Target, tRNA sulfurtransferase (partial sequence) from Candidatus Erwinia haradaeae: MPYIHQTVLYNDKKIKEIKNITNVKAYGPQYVVLDIRAPDEQKQHPLSLDNMLVKSLPFYKLSSQFSTLDQKKYYLLYCEHGIMSRLQTILLNEKGFKNVQAYRSTKK

Starting minibinder: SEPDFVTSVDIQELARAFKIYIQEKQKRGVLNPEEIKEFIEILKELLKQKGIDEELRKSIEKFLKELEELLEKAEKKSSSDSSQ

Folding the sequences together gives this model.
């Protein structure tokens, strides 16, 4: 298998990660990809998705700025390896935000 | 077809990977105070989790102290400059 499937029980909760977005129309305009990488990483490896909104919001600004985003939308947190995006999902979930999921694109 | 949901990794492995991530960021460039503050917040949350063994927990606590000292030094220098 090209990926590792693991379960983390967080007070018996699982942390979800969207691995691939193959049907962009199924997500609709209510889904926004947040590129949470530091600015220098974003410059070195620009993220472009043809049919998804991508906004930049570096990880160190999430705690202070996530509540200012449109809360009727769902935010897919992108980073290169899924480490920061999953950690930030944990932090945001602990703060009561549920409209967020980690996102990792397929590598190859 | 439907997108795949991948349930997140073992908290032990995520914490280990995060520590390595921070160390590599330190080697590559300058960590600004905002980044250090967020790393500290994440590490404190990880220490609340029950899935981290004692050896890794102690390693995180030591690393957290190092980051807190680094942040204090950066903020003290900034505050001193402002009071001039």
């Amino acid at each position: 298998m090209p990926y590792i499937h693991q379960t983390v029980l967080y007070n018996d909760k699982k942390i979800k990660e969207i691995k691939n977005i193959t049907n962009v129309k199924a997500y609709g305009p209510q889904y926004v990809v947040l590129d949470i990488r530091a600015p220098d990483e974003q410059k070195q490896h620009p993220l472009s998705l043809d049919n998804m909104l991508v906004k930049s919001l570096p990880f160190y600004k999430l705690s202070s700025q996530f509540s200012t985003l449109d809360q009727k939308k769902y935010y897919l947190l992108y980073c290169e390896h899924g480490i920061m995006s999953r950690l930030q999902t944990i932090l945001l979930n602990e703060k009561g935000f549920k409209n967020v999921q980690a996102y990792r694109s397929t590598k190859k | 077809s439907e997108p795949d949901f991948v349930t997140s990794v073992d908290i032990q492995e995520l914490a280990r990977a995060f520590k390595i991530y921070i160390q590599e960021k330190q080697k590559r460039g300058v960590l600004n105070p905002e980044e250090i503050k967020e790393f500290i917040e994440i590490l404190k949350e990880l220490l609340k989790q029950k899935g981290i063994d004692e050896e890794l927990r102690k390693s995180i606590e030591k690393f957290l102290k190092e980051l807190e000292e680094l942040l204090e030094k950066a903020e003290k220098k900034s505050s001193s400059d402002s009071s001039q």

All structures and binding outcomes described here came from a prediction model, and none was measured.

## Step 1: positions 5 and 21

Phe5Trp + Tyr21Trp made the binder far less likely to bind, by the model, and the starting design remained the parent. Binder Phe5, in the N-terminal loop, had no steady target contact, while Tyr21 in helix 1 lay against target Met84. The variant could not be placed reliably. A larger indole ring may have crowded Met84, but neither edit was tested alone.

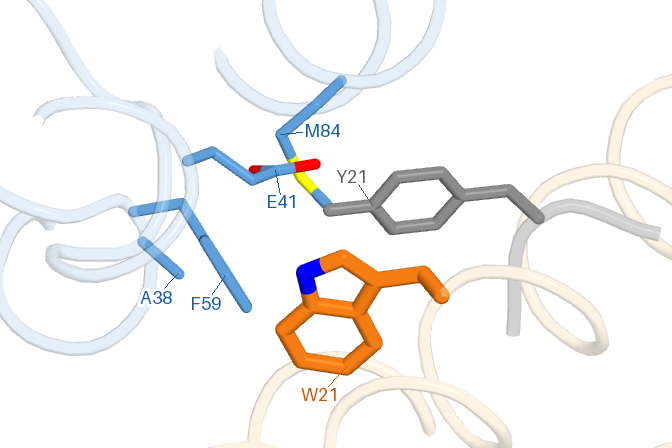
Tyr21Trp overlaid on the parent's pose, with the old side chain gray, the new one orange, and target Ala38, Glu41, Phe59 and Met84 blue. Throughout, dashed lines are the polar contacts of just the one model drawn; the discussion ignores those that don't recur across predictions.

## Step 2: position 9

Val9Glu ranked far worse than the parent and was dropped. Binder Val9, early in helix 1, had made no lasting contact with the target, and the glutamate variant had no dependable binding pose. The contacts did not explain the loss.

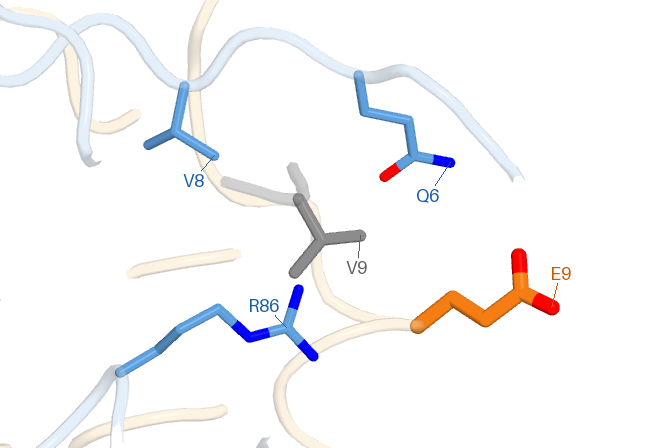
Val9Glu overlaid on the parent's pose, near target Gln6, Val8 and Arg86.

## Step 3: position 9

The predicted effect of Val9Met was strongly negative, so the parent stayed. Methionine kept this binder position hydrophobic, yet the model again settled on no clear complex. The charge introduced in step 2 was therefore unlikely to be the whole explanation there.

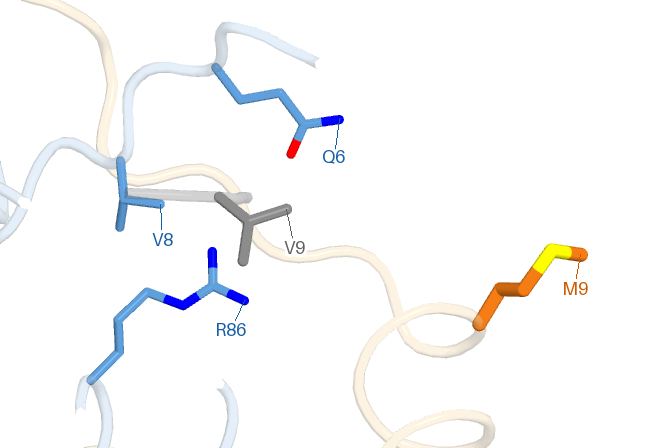
Val9Met overlaid on the parent's pose, near target Gln6, Val8 and Arg86.

## Step 4: positions 3, 7, 8 and 34

With Pro3Tyr + Thr7Ile + Ser8Tyr + Glu34Phe, the modelled interaction got weaker, and the edits were discarded. The binder shifted. Its Ile7 touched target Lys19 where Thr7 had touched Lys14, and Tyr8 gained contacts with target Lys14 and Ile15. Binder Phe34 lay against target Tyr60 as the glutamate had, and position 3 stayed out of contact. The added nonpolar surface brought no net benefit.

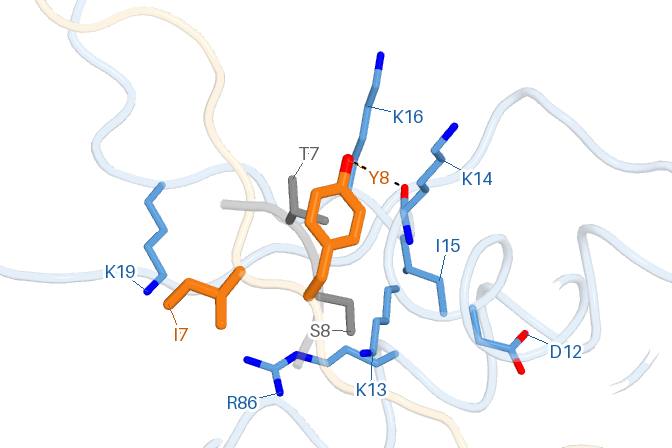
Thr7Ile + Ser8Tyr, with target residues including Lys14, Ile15 and Lys19.

## Step 5: positions 5, 10, 14 and 34

Phe5Thr + Asp10Glu + Leu14Ser + Glu34Ile was expected to be a much weaker binder and was not kept. In the parent, Leu14 of helix 1 had rested on target Ile83, Arg86 and Leu87, and Glu34 on target Tyr60. The other edited positions lacked steady contacts. No reliable pose emerged. A small polar serine would cover that largely hydrophobic patch poorly, making it a plausible but unisolated cause.

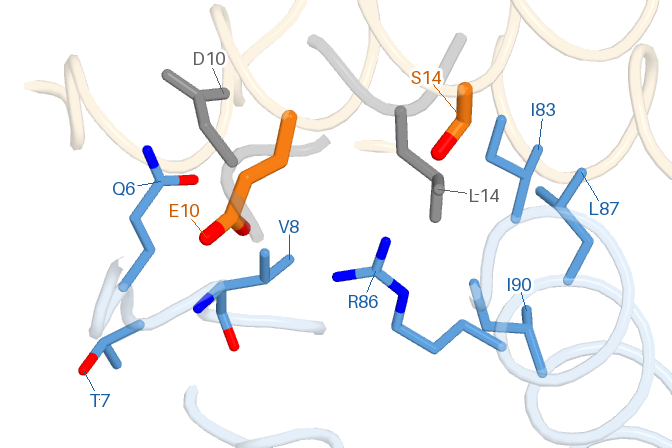
Asp10Glu + Leu14Ser overlaid on the parent's pose, with target residues including Ile83, Arg86 and Leu87.

## Step 6: positions 9, 21, 35 and 38

Val9Met + Tyr21Phe + Glu35Asp + Glu38Tyr ranked far below the parent, which was retained. Binder Glu35 and Glu38 in helix 2 had both leaned on target Phe59 and Tyr60, with Glu38 also hydrogen bonding to target Ser63 and Gln88. Tyr21 had touched target Met84. Shortening one acid and replacing the other with a ring could have upset this fit. However, the variant's placement was uncertain, and Val9Met alone had already caused a large drop.

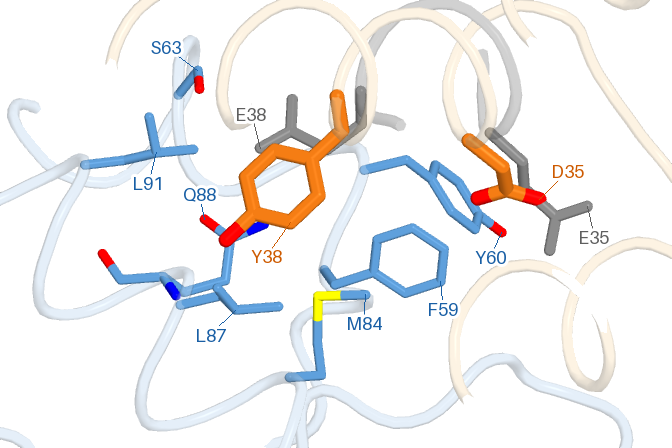
Glu38Tyr + Glu35Asp overlaid on the parent's pose, with target residues including Phe59, Tyr60, Ser63 and Gln88.

## Step 7: position 49

Gln49Arg was more likely to bind, by the model, and became the parent. Binder Gln49, in the loop after helix 2, had no steady partner, whereas the longer, positive arginine formed a salt bridge with target Glu94. That acid had been close to binder Glu45, so the arginine may have offset some repulsion.

The pose also shifted. Binder Tyr21 gained a hydrogen bond to target Glu41, and binder Lys25 a salt bridge with target Asp40. Binder Leu14 left target Arg86, Ala17 left target Ile83, and the binder's own Glu41 lost its salt bridge with target Lys95. The predicted gain may reflect this whole rearrangement.

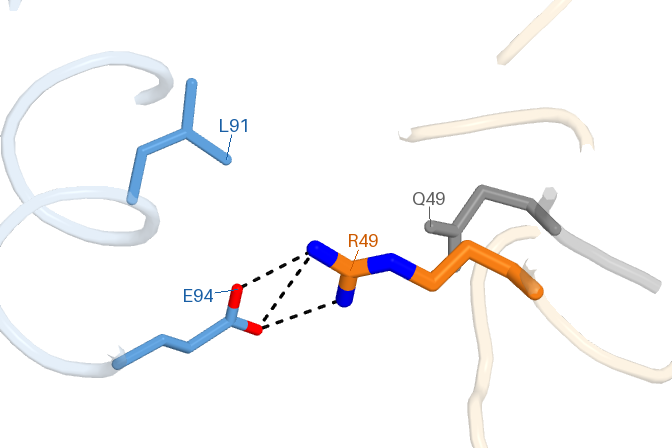
Gln49Arg beside target Leu91 and Glu94, with the old binder overlaid on the new pose.

## Step 8: positions 14 and 25

For Leu14Ile + Lys25Glu the predicted effect was sharply negative, and both edits were dropped. Binder Leu14 had touched target Leu87, and Lys25 in helix 1 had formed salt bridges with target Asp40 and Glu41. The model found no convincing pose. Reversing the charge next to those acids probably turned attraction into repulsion, although isoleucine's different branching could also have mattered.

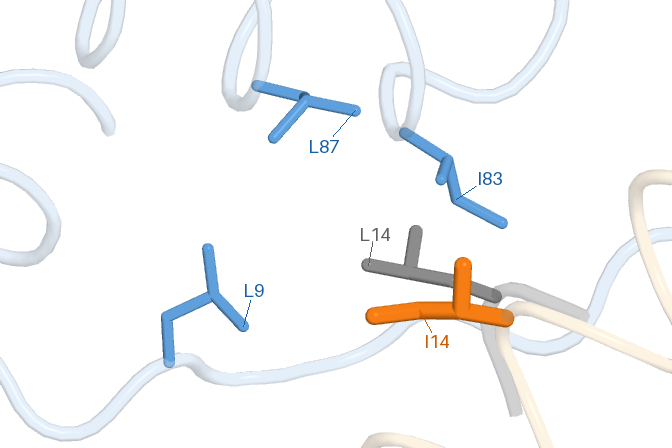
Leu14Ile overlaid on the parent's pose, near target Leu9, Ile83 and Leu87.

## Step 9: positions 10, 21, 28 and 74

Asp10Ser + Tyr21Gly + Arg28Lys + Ala74Leu ranked much worse, leaving the parent unchanged. Binder Asp10 had touched target Thr7, Tyr21 had hydrogen bonded to target Glu41, and Arg28 had paired with target Asp40 while hydrogen bonding to Gln44. Ala74 in helix 3 had no steady contact. The variant could not be positioned with confidence. Glycine removes the tyrosine side chain and tends to loosen helices, and lysine offers fewer hydrogen bond donors than arginine, so several causes were possible.

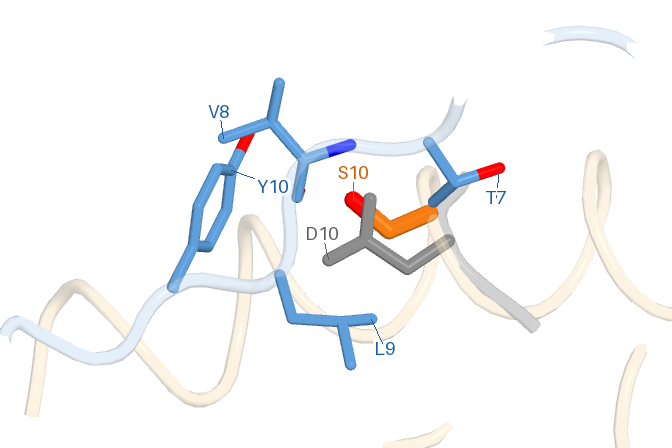
Asp10Ser overlaid on the parent's pose, near target Thr7, Val8, Leu9 and Tyr10.

## Step 10: positions 10 and 30

Asp10Trp + Val30Tyr was far less likely to bind, by the model, and was set aside. Binder Asp10 had sat against target Thr7, and Val30, in the loop after helix 1, against target Asp40. Large rings may not have fitted at these polar contacts, but without a trustworthy pose this remained a guess.

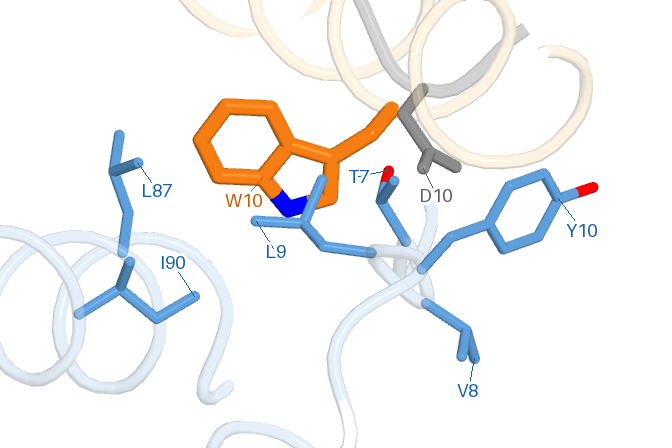
Asp10Trp overlaid on the parent's pose, with target residues including Thr7, Val8 and Leu87.

## Step 11: positions 7, 18, 21 and 24

The modelled interaction got much weaker with Thr7Arg + Phe18Leu + Tyr21Gln + Glu24Pro, and the parent stood. In a shifted pose, binder position 18 traded target Met84 for Ile83 and Leu87, and position 21 traded its hydrogen bond to target Glu41 for contact with Ile83. Pro24 lost the glutamate's contact with target Pro2, and Arg7 found no partner.

Binder Leu14 and Ala17 regained target Arg86 and Ile83, but Lys25 lost its salt bridge with target Asp40. Proline may have distorted helix 1, and losing the aromatic rings may have helped it slide.

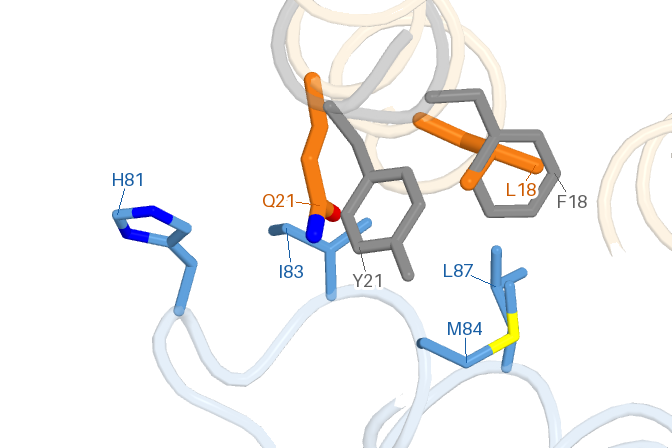
Tyr21Gln + Phe18Leu near target His81, Ile83, Met84 and Leu87, with the old binder overlaid on the new pose.

## Step 12: positions 9 and 10

Val9Met + Asp10Asn ranked better and was carried forward. Neither new side chain held a steady target contact, and binder position 10 let go of target Thr7. The pose shifted, bringing binder Phe5 onto target Arg86 and Leu87, so the benefit was probably indirect. Val9Met had been strongly unfavorable in step 3, but both its neighbor and the parent now differed, so Asp10Asn could not be given sole credit.

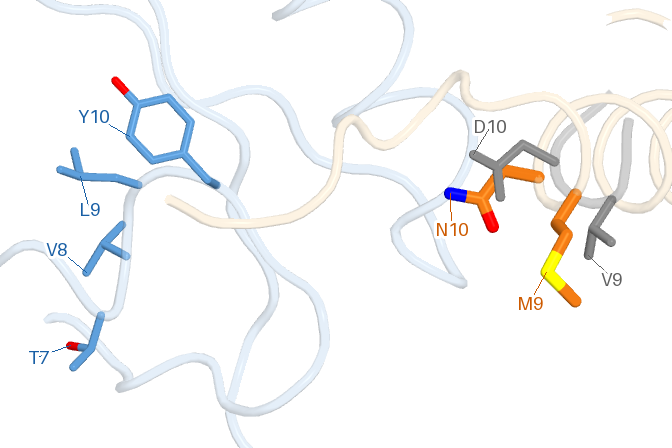
Asp10Asn + Val9Met near target Thr7, Val8, Leu9 and Tyr10.

## Step 13: positions 2, 6, 8 and 41

Glu2Asn + Val6Trp + Ser8Lys + Glu41Arg was expected to be a stronger binder and became the new parent. Binder Val6, in the N-terminal loop, had only grazed target Leu87 and Ile90. Trp6 lay against both, reached Leu91 and hydrogen bonded to Glu94. An indole suits such a spot, with a broad nonpolar face and an NH for the adjacent acid.

Binder Asn2 brushed target Ile90, Arg41 lightly touched target Ser63, Gln88 and Leu91, and Lys8 made no steady contact. Binder Phe5 lost target Arg86. Tryptophan offered the clearest explanation, though it was not tested alone.

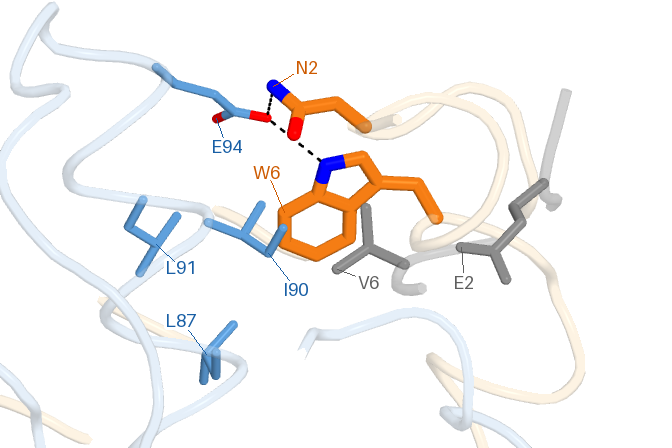
Val6Trp + Glu2Asn near target Leu87, Ile90, Leu91 and Glu94, with the old binder overlaid on the new pose.

## Step 14: positions 4 and 21

Asp4Glu + Tyr21Leu ranked about level with the parent and was not adopted. Binder position 4 stayed out of contact. Leu21 could not make the tyrosine's hydrogen bond to target Glu41 and only skimmed target His81 and Ile83, in a different pose. That bond was thus apparently dispensable when the binder sat another way.

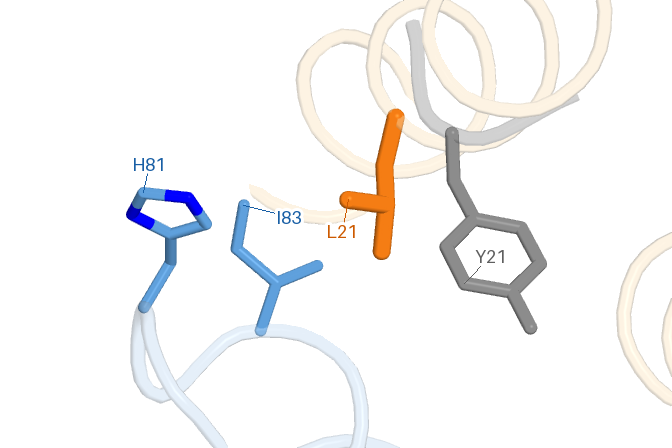
Tyr21Leu near target His81 and Ile83, with the old binder overlaid on the new pose.

## Step 15: position 13

The predicted effect of Glu13Lys was roughly neutral, so the parent was kept. Binder Glu13 in helix 1 had touched target Val8. Lysine did the same and also reached Leu9, while binder Lys25 gained contact with target Glu41. Charge probably mattered little at position 13 because its partners were nonpolar.

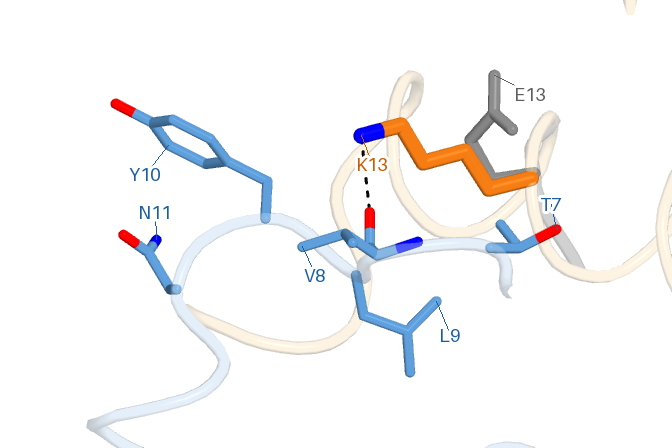
Glu13Lys beside target residues Thr7 to Asn11, including Val8 and Leu9.

## Step 16: positions 9 and 38

Met9Pro + Glu38Leu ranked far worse and was discarded. Binder Glu38 had rested on target Phe59 and Tyr60 and hydrogen bonded to Gln88, but Leu38 held no steady contact, and position 9 still had none. As the pose shifted, binder Phe5, Tyr21 and Ile42 lost target Leu87, Glu41 and Met84, respectively. Leucine's lack of a polar tip could have released helix 2, or proline could have disturbed helix 1.

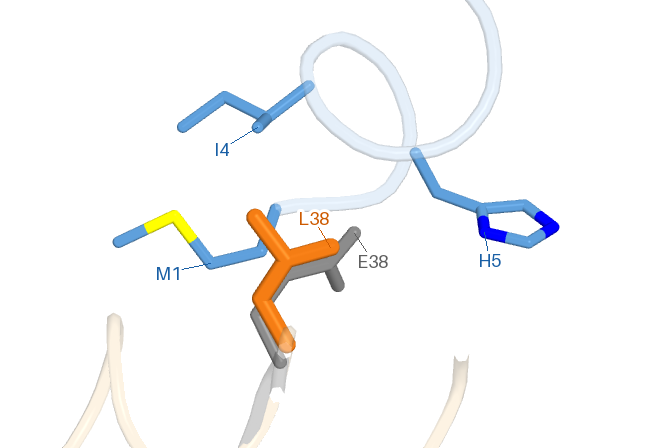
Glu38Leu near target Met1, Ile4 and His5, with the old binder overlaid on the new pose.

## Step 17: positions 16, 17, 38 and 42

Arg16Pro + Ala17Val + Glu38Gln + Ile42Leu was expected to be a far weaker binder and was not kept. Binder Gln38 stayed on target Phe59 and Tyr60 but lost the hydrogen bond to Gln88. Val17 still touched target Ile83, and Leu42 added target Phe59 to Met84 and Leu87. The pose moved, taking binder Phe5 off target Leu87 and Trp6 off Ile90 and Leu91. Pro16, like the arginine, had no steady contact, but may have bent helix 1.

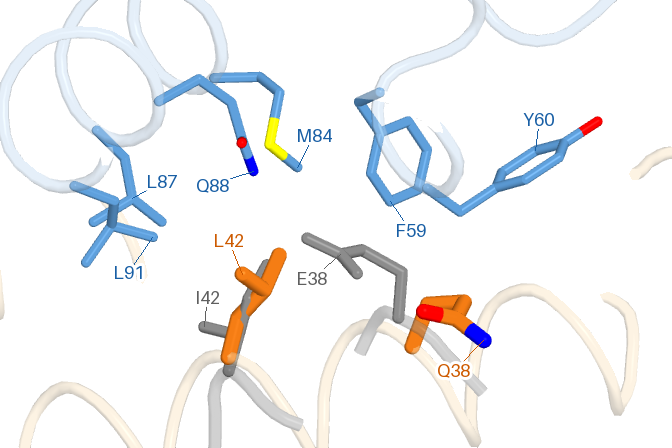
Glu38Gln + Ile42Leu with target Phe59, Tyr60, Met84, Leu87, Gln88 and Leu91.

## The design and its target

The best design came from step 13 and carried Glu2Asn + Val6Trp + Ser8Lys + Val9Met + Asp10Asn + Glu41Arg + Gln49Arg. It ranked far better than the start, and its interface was predicted with confidence.

Final sequence: SNPDFWTKMNIQELARAFKIYIQEKQKRGVLNPEEIKEFIRILKELLKRKGIDEELRKSIEKFLKELEELLEKAEKKSSSDSSQ

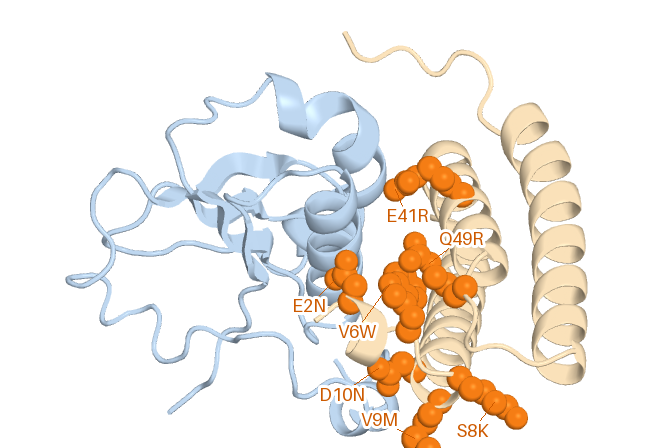
The final complex, with the target pale blue, the binder pale orange, and side chains that differ from the start as orange spheres.

The predictions favored hydrophobic cover for the target helix bearing Ile83, Met84, Leu87, Ile90 and Leu91, supplied by binder Phe5, Trp6, Leu14, Ala17, Phe18, Phe39 and Ile42. Around it they favored positive side chains facing the target's acids: binder Arg49 at Glu94, the only gain traced to a single edit, and Lys25 and Arg28 at Asp40. Binder Tyr21 hydrogen bonded to target Glu41, though a leucine variant ranked similarly in another pose.

At target Phe59 and Tyr60, the favored designs kept binder Glu34, Glu35 and Glu38, whose long side chains lay against the rings, with Glu38 also bonding to target Gln88. Every variant replacing Glu38 ranked far worse, though always with other edits.

The predictions likewise argued, from combined edits, against proline or glycine in helix 1, a small polar residue at binder position 14, an acid at 25, and large rings at 10 and 30 together. Positions without target contacts also called for care, since edits at binder position 9 alone were enough to unsettle the starting design's modelled complex.